Side-chain replacements in a minibinder against the multiphosphoryl transfer protein

The target is the PTS EIIA type-2 domain of the multiphosphoryl transfer protein from Haemophilus influenzae.

Target sequence: LELSESNIHLNANAIDKQQAIEMAVSALVQAGNVENGYLQGMLARELQTSTFLGNGIAIPHGTLDTRLMVKKTGVQVFQFPQGIEWGEGNIAYVVIGIAARSDEHLSLLRQLTHVLSDEDTAAKLAKITDVAEFCAILMGE

Starting binder sequence: GVSLERQISKLKNAGQLIAFFKKQAEEARKEAEREGLDVDEAVFLRLAQNSVALKSLAKQFDPKDYEEALSYLDRKLGEFQ

Modelled complex:
């Protein structure tokens, strides 16, 4: 996983899940991770089954066929302190937009879920104001 | 749908928990095959969601049952790579 402070967006605002996904894809495009069409893939994948992990965390990513649009594996992380409705009463406070090549996809998901499955860690990330500390925690340090 | 936490909270021991997780994985596999999704990713995510839900309910279970159920999930999640 390649993660830097420039991939982390603290104290963000979005009105709903769709806007949060649009923001994540826009950041992935700007960082050079994906082609512009990836948005359709992430929206479609979310409609198939929710990417809400639990612990206030959502991990939206693209469909299998839109992985062809991934130029470089990476993530863009958004903290939404007000919370974003993610369906079925779930509220996301951290949204991690994922773009991964097929050979890196499960490894990246495993790394992220290992860190984020800890309830106390996830709660801390939802409220942290220090981007360097946020980055270190997400990297498993 | 009924939340995973609510569904898991109705279970009493490691055997019931593990049976539930096996059913969750099978349901995710069948849904992914039907919808043309990445089967490994769908099963992995479903098990990860169950792991998070189990951990949120840790105090509800006998510690030996909790550790056995969590160990099952950790092992299954580790089989993906």
């Amino acid at each position: 996983l390649e993660l830097s402070e420039s991939n982390i967006h603290l104290n963000a605002n979005a009105i709903d899940k769709q806007q949060a996904i649009e923001m994540a894809v826009s950041a992935l495009v700007q960082a050079g991770n994906v082609e512009n069409g990836y948005l359709q893939g992430m929206l479609a994948r979310e409609l198939q089954t929710s990417t809400f992990l639990g612990n206030g965390i959502a991990i939206p990513h693209g469909t299998l066929d839109t992985r062809l649009m991934v130029k470089k594996t990476g993530v863009q992380v958004f903290q939404f302190p007000q919370g974003i409705e993610w369906g079925e009463g779930n509220i996301a406070y951290v949204v991690i937009g994922i773009a991964a090549r097929s050979d890196e996809h499960l490894s990246l998901l495993r790394q992220l879920t290992h860190v984020l499955s800890d309830e106390d860690t996830a709660a801390k990330l939802a409220k942290i104001t220090d981007v360097a500390e946020f980055c270190a925690i997400l990297m498993g340090e | 749908g009924v939340s995973l936490e609510r569904q898991i909270s109705k279970l009493k021991n490691a055997g019931q928990l593990i049976a539930f997780f096996k059913k969750q994985a099978e349901e995710a596999r069948k849904e992914a095959e039907r919808e043309g999704l990445d089967v490994d990713e769908a099963v992995f995510l479903r098990l990860a969601q169950n792991s998070v839900a189990l951990k949120s309910l840790a105090k509800q279970f006998d510690p030996k049952d909790y550790e056995e159920a969590l160990s099952y999930l950790d092992r299954k999640l580790g089989e993906f790579q």

Every structure and outcome here reflects how a computer model sees the interface, and none is a laboratory measurement.

Trial 1. What happens when the starting binder takes Asp38Met in a loop, Leu45Ser in helix 3 and Gly78Glu in helix 4?

Prediction: Predicted affinity decreases sharply, and the starting design is kept. Met38 still rests against target Leu64 but cannot form the aspartate's salt bridge to target Arg67. The small, polar Ser45 gives up leucine's packing against target Ile59, while Glu78 gains a salt bridge to target Arg110. The losses probably outweigh that gain, though no single replacement can be blamed.

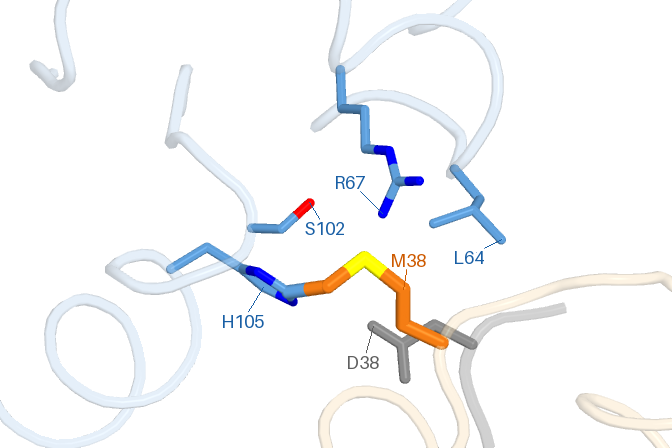
Asp38Met beside target Leu64, Arg67, Ser102 and His105, with the old side chain gray, the new one orange and the target's residues blue. Throughout, dashed lines are the polar contacts of just the one model drawn; the text counts only contacts that most of the models share.

Trial 2. How does reversing the charge at that loop position, with Asp38Arg alone, affect the design?

Prediction: The calculation favors it, and it becomes the best design so far. Arg38 hydrogen-bonds to the backbone of target Ser102, although it trades the salt bridge with target Arg67 for a close approach of like charges. Binder Leu37 now packs against target Arg45, and binder Asp40 and Glu41 against target Leu106. These gains may compensate, even though Glu41 loses its links to target Arg45 and His61.

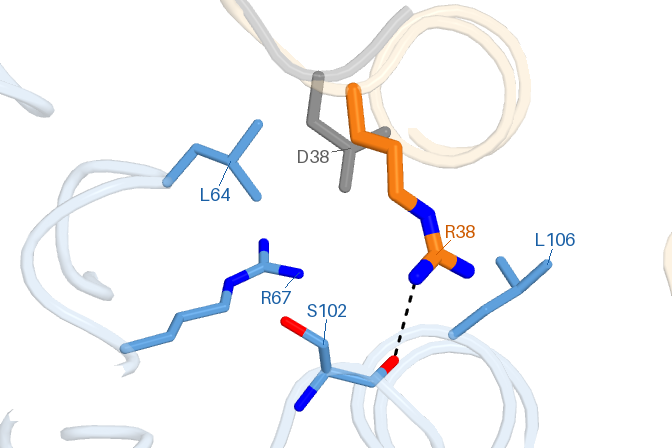
Asp38Arg with target Leu64, Arg67, Ser102 and Leu106.

Trial 3. What does Phe80Gln do in the binder's C-terminal tail?

Prediction: It is strongly disfavored, so Phe80 stays. The phenyl ring lies against target Leu106, and the residue's backbone hydrogen-bonds to target Arg110. Gln80 makes no lasting contact, and the binder shifts on the target. In this design, the ring may help hold the binder in position.

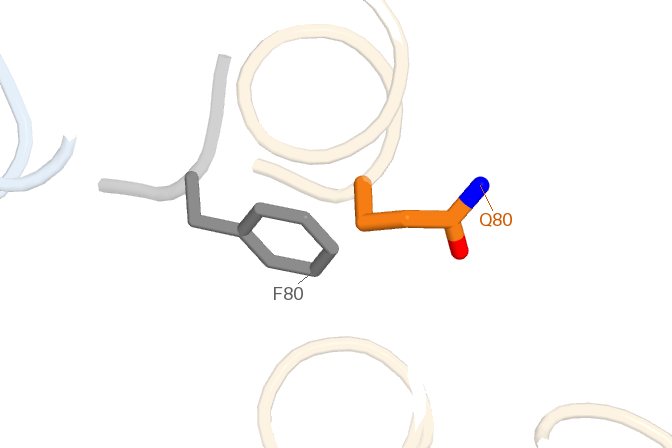
Phe80Gln, with the old binder laid onto the new pose and no target residue near enough to draw.

Trial 4. How do Arg38Asp in the loop and Phe44Tyr and Asn50Leu in helix 3 fare together?

Prediction: Predicted affinity is essentially unchanged, and none is carried forward. Asp38 recovers its salt bridge to target Arg67. Tyr44 keeps the ring's packing against target Leu106, Leu109, Arg110 and Thr113 and adds a hydrogen bond to Thr113. Binder position 50 has no consistent partner before or after. Since arginine is favored over aspartate in trial 2, opposing effects may cancel here.

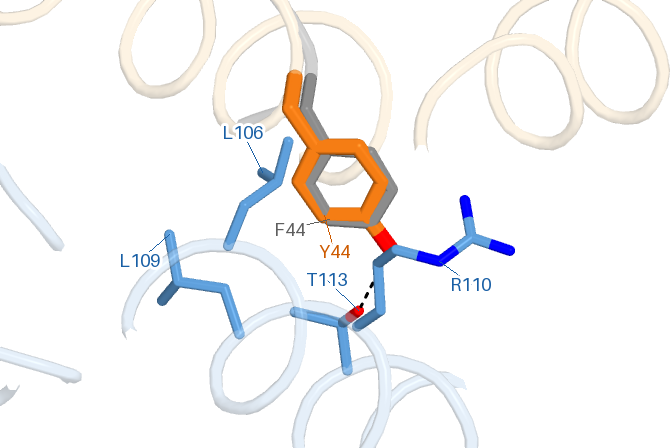
Phe44Tyr against target Leu106, Leu109, Arg110 and Thr113.

Trial 5. What follows from combining Asp40Arg and Gln49Ser in helix 3 with Leu77Gln in helix 4?

Prediction: The calculation heavily disfavors the set, and it is dropped. Beforehand, Asp40 contacts target Leu106, Gln49 hydrogen-bonds to the backbone of target Phe52 and lies against target Leu53, and Leu77 grazes target Arg110. Afterward the binder cannot be placed reliably, so there are no new contacts to interpret. Serine may be too short to do glutamine's job, but any of the three could be responsible.

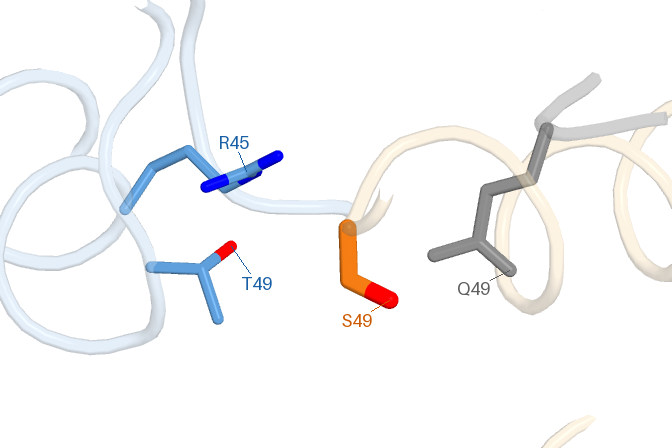
Gln49Ser near target Arg45 and Thr49, with the old binder laid onto the new pose.

Trial 6. What is the effect of Glu41Thr, early in helix 3?

Prediction: There is a large decrease in predicted affinity, and Glu41 is retained. The glutamate forms a salt bridge with target Arg67 and packs against target His105, Leu106 and Leu109. Threonine keeps only the His105 contact. Its short, branched side chain probably cannot present a polar group to the target's nearby arginines and histidines.

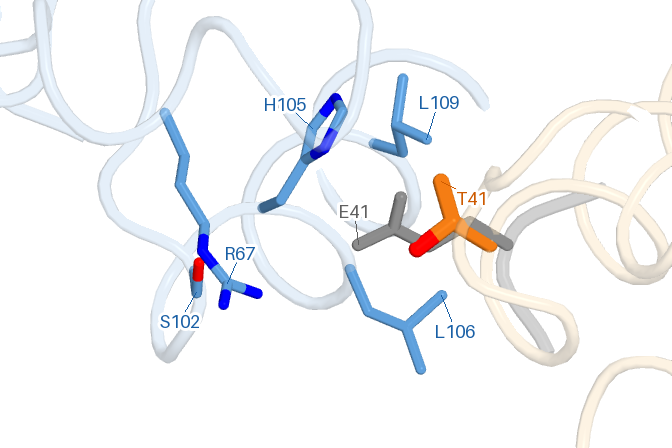
Glu41Thr among target Arg67, Ser102, His105, Leu106 and Leu109.

Trial 7. Does exchanging one positive side chain for another, Lys55Arg in helix 3, matter?

Prediction: The calculation has no clear preference, so lysine remains. Lys55 hydrogen-bonds to target Ser117, whereas Arg55 only brushes target Ser117 and Glu119. Either that bond contributes little, or a new one from the backbone of binder Gly1 to target Glu88 offsets it.

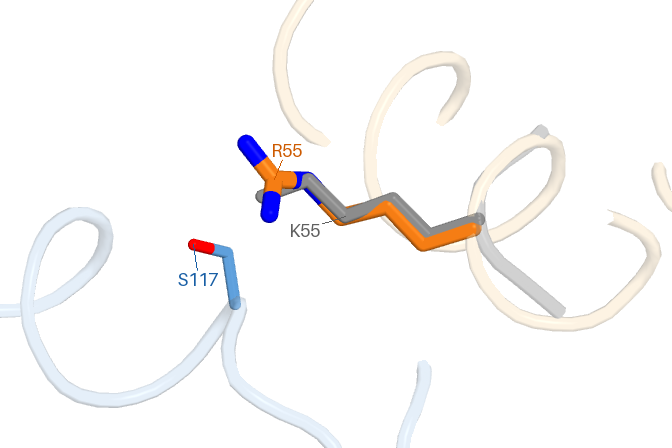
Lys55Arg next to target Ser117.

Trial 8. How does the design respond to Leu77Trp in helix 4?

Prediction: Predicted affinity decreases, and leucine is kept. Leu77 has only glancing contact with target Arg110. Trp77 hydrogen-bonds to that arginine through its backbone, while binder Phe80 loses its own such bond. The indole finds no packing partner on the target, so its bulk may bring no benefit, but the contacts do not fully explain the decrease.

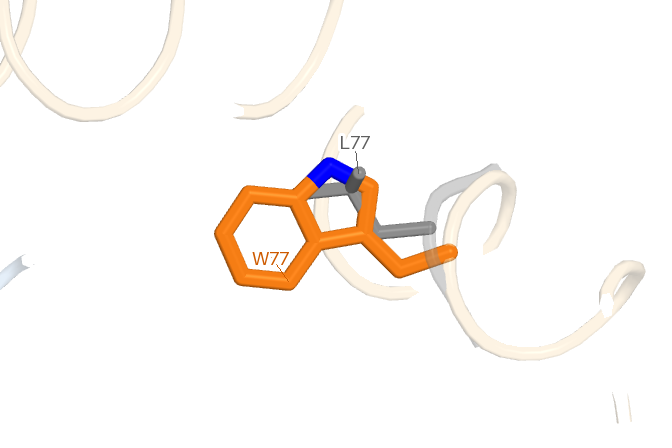
Leu77Trp, with no target residue close enough to be shown.

Trial 9. What results from Glu31Arg in helix 2 together with Phe44Trp and Ala48Met in helix 3?

Prediction: This combination is disfavored and set aside. Arg31 still touches target Thr49, Trp44 meets the same target residues as phenylalanine, and Met48 reaches target Leu53 as well as Thr113. Elsewhere, binder Asp40, Glu41 and Lys55 lose interactions with target Leu106, Leu109 and Ser117, respectively. Larger side chains may prop helix 3 away from the surface, although their effect cannot be separated from the charge reversal at position 31.

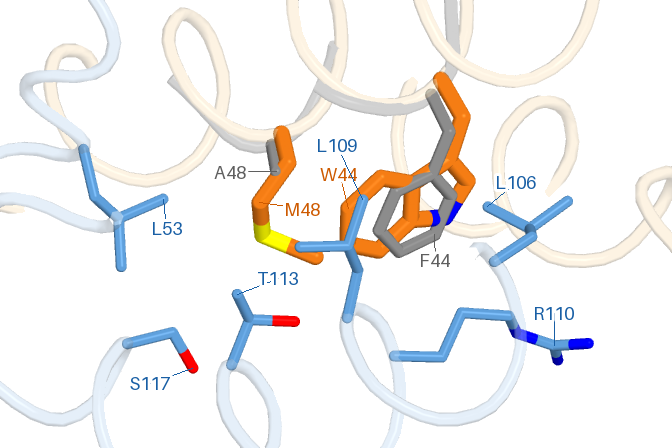
Phe44Trp and Ala48Met with target Leu53, Leu106, Leu109, Arg110, Thr113 and Ser117.

Trial 10. What does Gln81Glu change at the binder's C terminus?

Prediction: Predicted affinity holds about level, and Gln81 stays. Both side chains merely skim target Leu106 and Arg110. The added negative charge forms no salt bridge with the arginine, perhaps because a chain end is mobile.

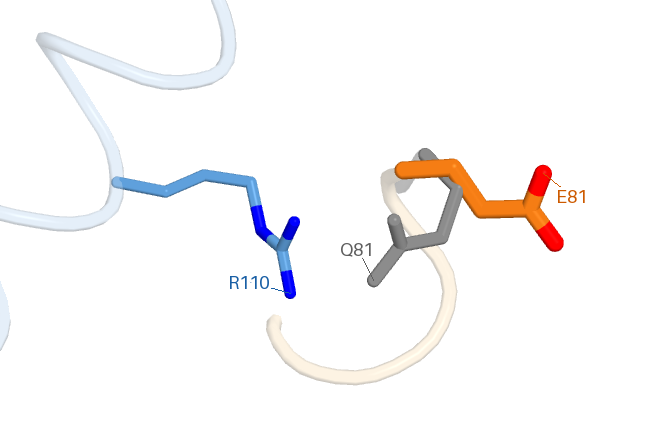
Gln81Glu near target Arg110.

Trial 11. How does the charge reversal Glu35Arg in helix 2 fare?

Prediction: It is slightly disfavored and is not adopted. Arg35 preserves the hydrogen bond from its backbone to target Gln48, adds one to that glutamine's backbone, and packs against it. Meanwhile, binder Asp40 loses contact with target Leu106. The contacts give no clear reason for the small decline.

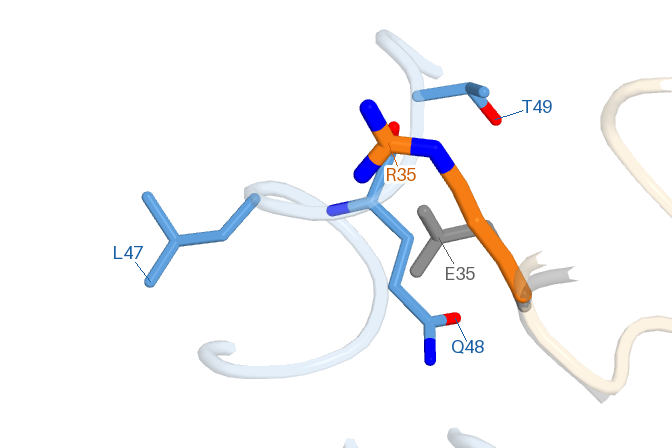
Glu35Arg alongside target Leu47, Gln48 and Thr49.

Trial 12. What if the same side chain keeps its charge and is shortened, as in Glu35Asp?

Prediction: The calculation rates the two about equally, leaving Glu35 in place. Asp35 loses the backbone hydrogen bond to target Gln48 and hardly reaches that residue. Together with trial 11, this suggests that contact between these two positions counts for little.

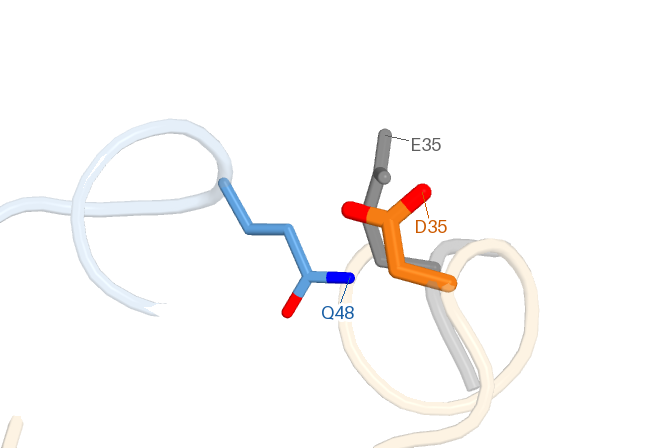
Glu35Asp beside target Gln48.

Trial 13. What comes of Leu37Asp, in the loop between helices 2 and 3?

Prediction: Predicted affinity increases, and Asp37 joins Arg38 in the best design so far. Leucine packs against target Arg45 and Gln48, while aspartate makes only light contact with these and target Leu64. Some contacts elsewhere also disappear, so the contacts alone do not explain the gain. A carboxylate may simply suit this polar, positively charged neighborhood better than a hydrocarbon does.

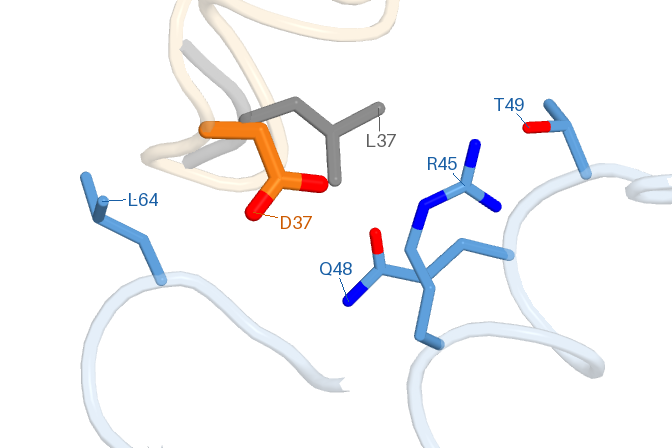
Leu37Asp with target Arg45, Gln48, Thr49 and Leu64.

Trial 14. What does Gly1Ser do at the binder's N terminus?

Prediction: It is neither favored nor disfavored, and glycine is retained. Gly1 scarcely meets target Glu88, whereas Ser1 packs against it and forms a hydrogen bond. At a chain end, such a bond probably gains little over bonding to water.

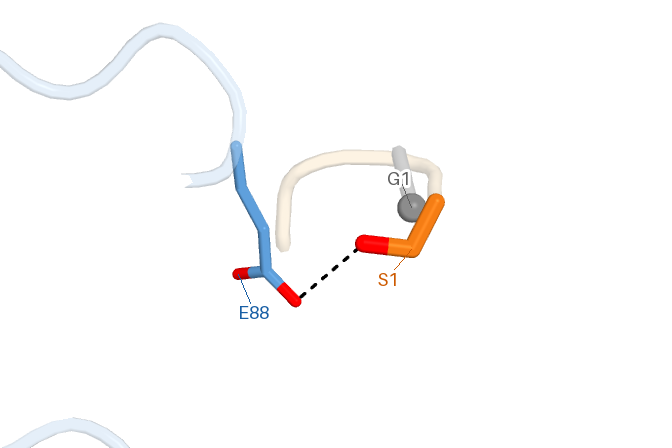
Gly1Ser next to target Glu88.

Trial 15. How does Phe80Gln fare now that the binder carries Asp37?

Prediction: Predicted affinity stays about the same, and Phe80 is kept. Glutamine gives up the packing against target Leu106, but the backbones of binder Gln80 and Leu77 hydrogen-bond to target Arg110, and binder Leu45 gains contact with target Ile59. The same replacement is strongly disfavored in trial 3. The designs differ only at position 37, so Asp37 seems to make the interface less reliant on the tail.

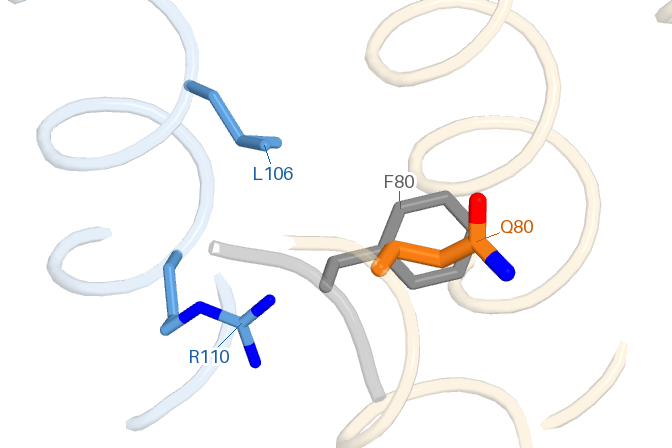
Phe80Gln beside target Leu106 and Arg110.

Trial 16. What about an amide side chain at the N terminus, with Gly1Asn?

Prediction: The calculation is largely indifferent, so Gly1 stays. Asn1 turns a fleeting contact with target Glu88 into packing. As with serine, closer contact here appears to add little.

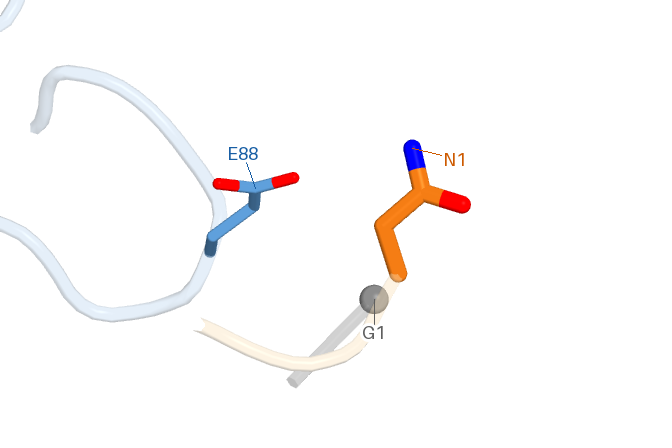
Gly1Asn near target Glu88.

Trial 17. What is the joint effect of Glu31His in helix 2, Arg38Asp in the loop and Ser56Arg in helix 3?

Prediction: The set is slightly favored, and all three enter the best design so far. His31 settles more closely against target Gln48 and Thr49. Asp38 replaces the like-charge approach to target Arg67 with a salt bridge. Where Ser56 hardly reaches target Glu119, the longer Arg56 forms a salt bridge with it and hydrogen-bonds to target Asn55. Binder Glu41 also switches its salt bridge from target Arg67 to Arg45. Better charge pairing is a plausible cause, but no one replacement can take the credit.

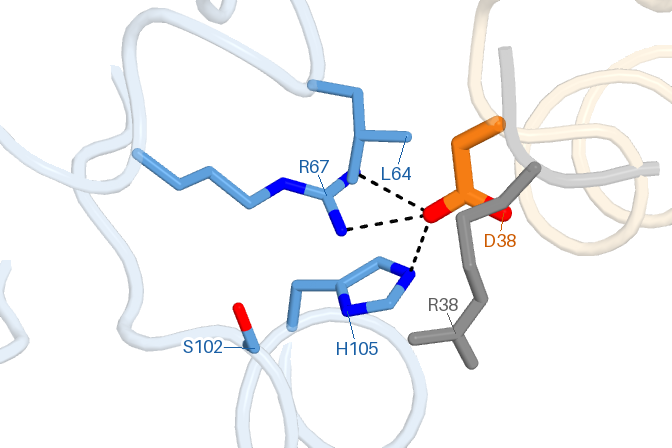
Arg38Asp with target Leu64, Arg67, Ser102 and His105.

Trial 18. What happens when Glu41Gln removes a charge from helix 3 while preserving side-chain length?

Prediction: Predicted affinity shows little change, and glutamate stays. Gln41 loses the salt bridge to target Arg45 but keeps a hydrogen bond to target His61 and adds others to target Arg67 and His105. Set against threonine in trial 6, this suggests that the position needs well-placed polar interactions more than a charge as such.

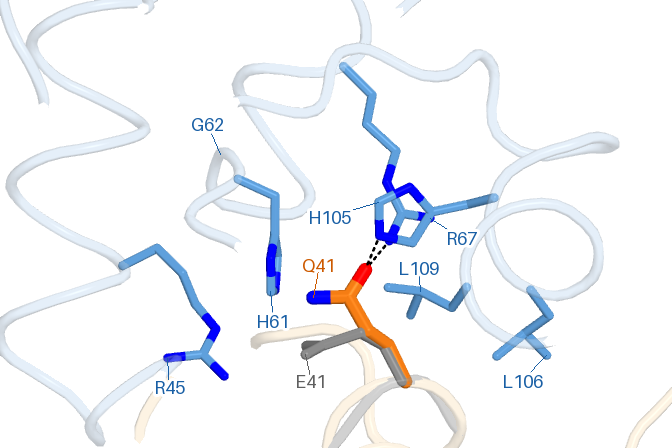
Glu41Gln among target Arg45, His61, Arg67 and His105.

Trial 19. And what if Glu41Asp preserves the charge while shortening the side chain?

Prediction: Predicted affinity increases slightly, and the replacement is kept. Asp41 retains the salt bridge to target Arg45 and the hydrogen bond to target His61, and adds a hydrogen bond to target His105. Binder Asp40 also regains contact with target Leu106. Although short like threonine, aspartate has a carboxylate, which seems to fit well among these partners.

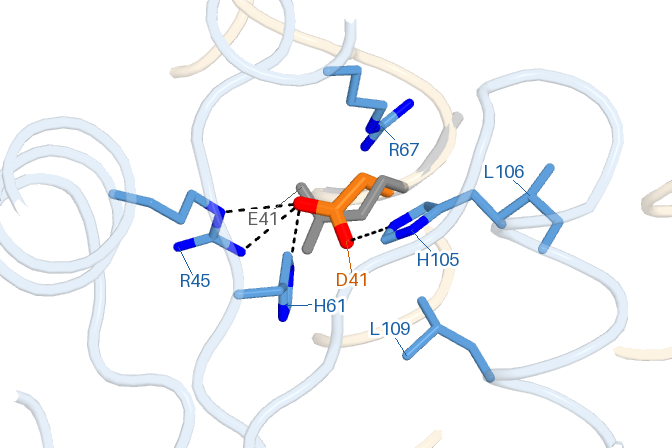
Glu41Asp among target Arg45, His61, Arg67 and His105.

The best design overall carries Glu31His, Leu37Asp, Glu41Asp and Ser56Arg, with position 38 back at its original aspartate. The calculation strongly favors it over the start.

Final binder sequence: GVSLERQISKLKNAGQLIAFFKKQAEEARKHAEREGDDVDDAVFLRLAQNSVALKRLAKQFDPKDYEEALSYLDRKLGEFQ

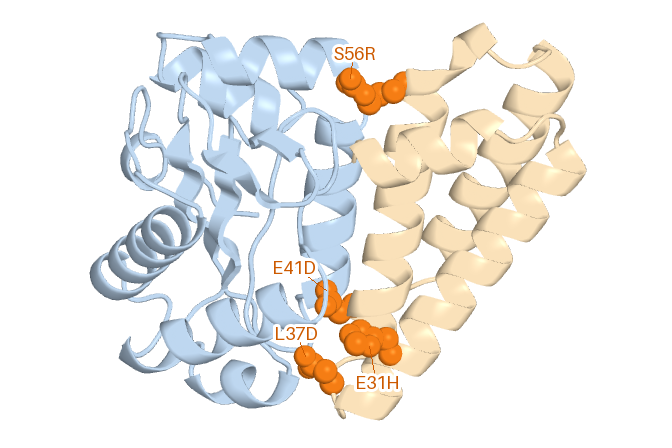
The final complex, with the target pale blue, the binder pale orange and the side chains that differ from the start as orange spheres.

Against this target, the predictions favor an interface carried by binder helix 3 and the loop before it. That loop and the start of the helix do well with short acidic side chains: Asp37 by target Gln48, Asp41 among target Arg45, His61 and His105, and Asp38 paired with target Arg67. Position 41 also accepts glutamate or glutamine, and position 38 depends on context, since arginine is favored there in the starting design.

Farther along the helix, the favored design has nonpolar side chains: Phe44 on target Leu106 and Leu109, Leu45 on target Ile59, Ala48 on target Thr113 and Val52 on target Leu53. Binder Gln49 bonds to the target backbone at Ser50 and Phe52, and binder Arg56 pairs with target Glu119. These preferences are less certain, because Val52 is never varied and the others change only in groups.

The predictions argue against threonine at binder position 41, tryptophan at 77 and, mildly, arginine at 35. More tentatively, they disfavor serine at 45 or 49 and added bulk at both 44 and 48. Phe80 is the safer choice in the tail, while the replacements tried at the two terminal residues bring no predicted benefit.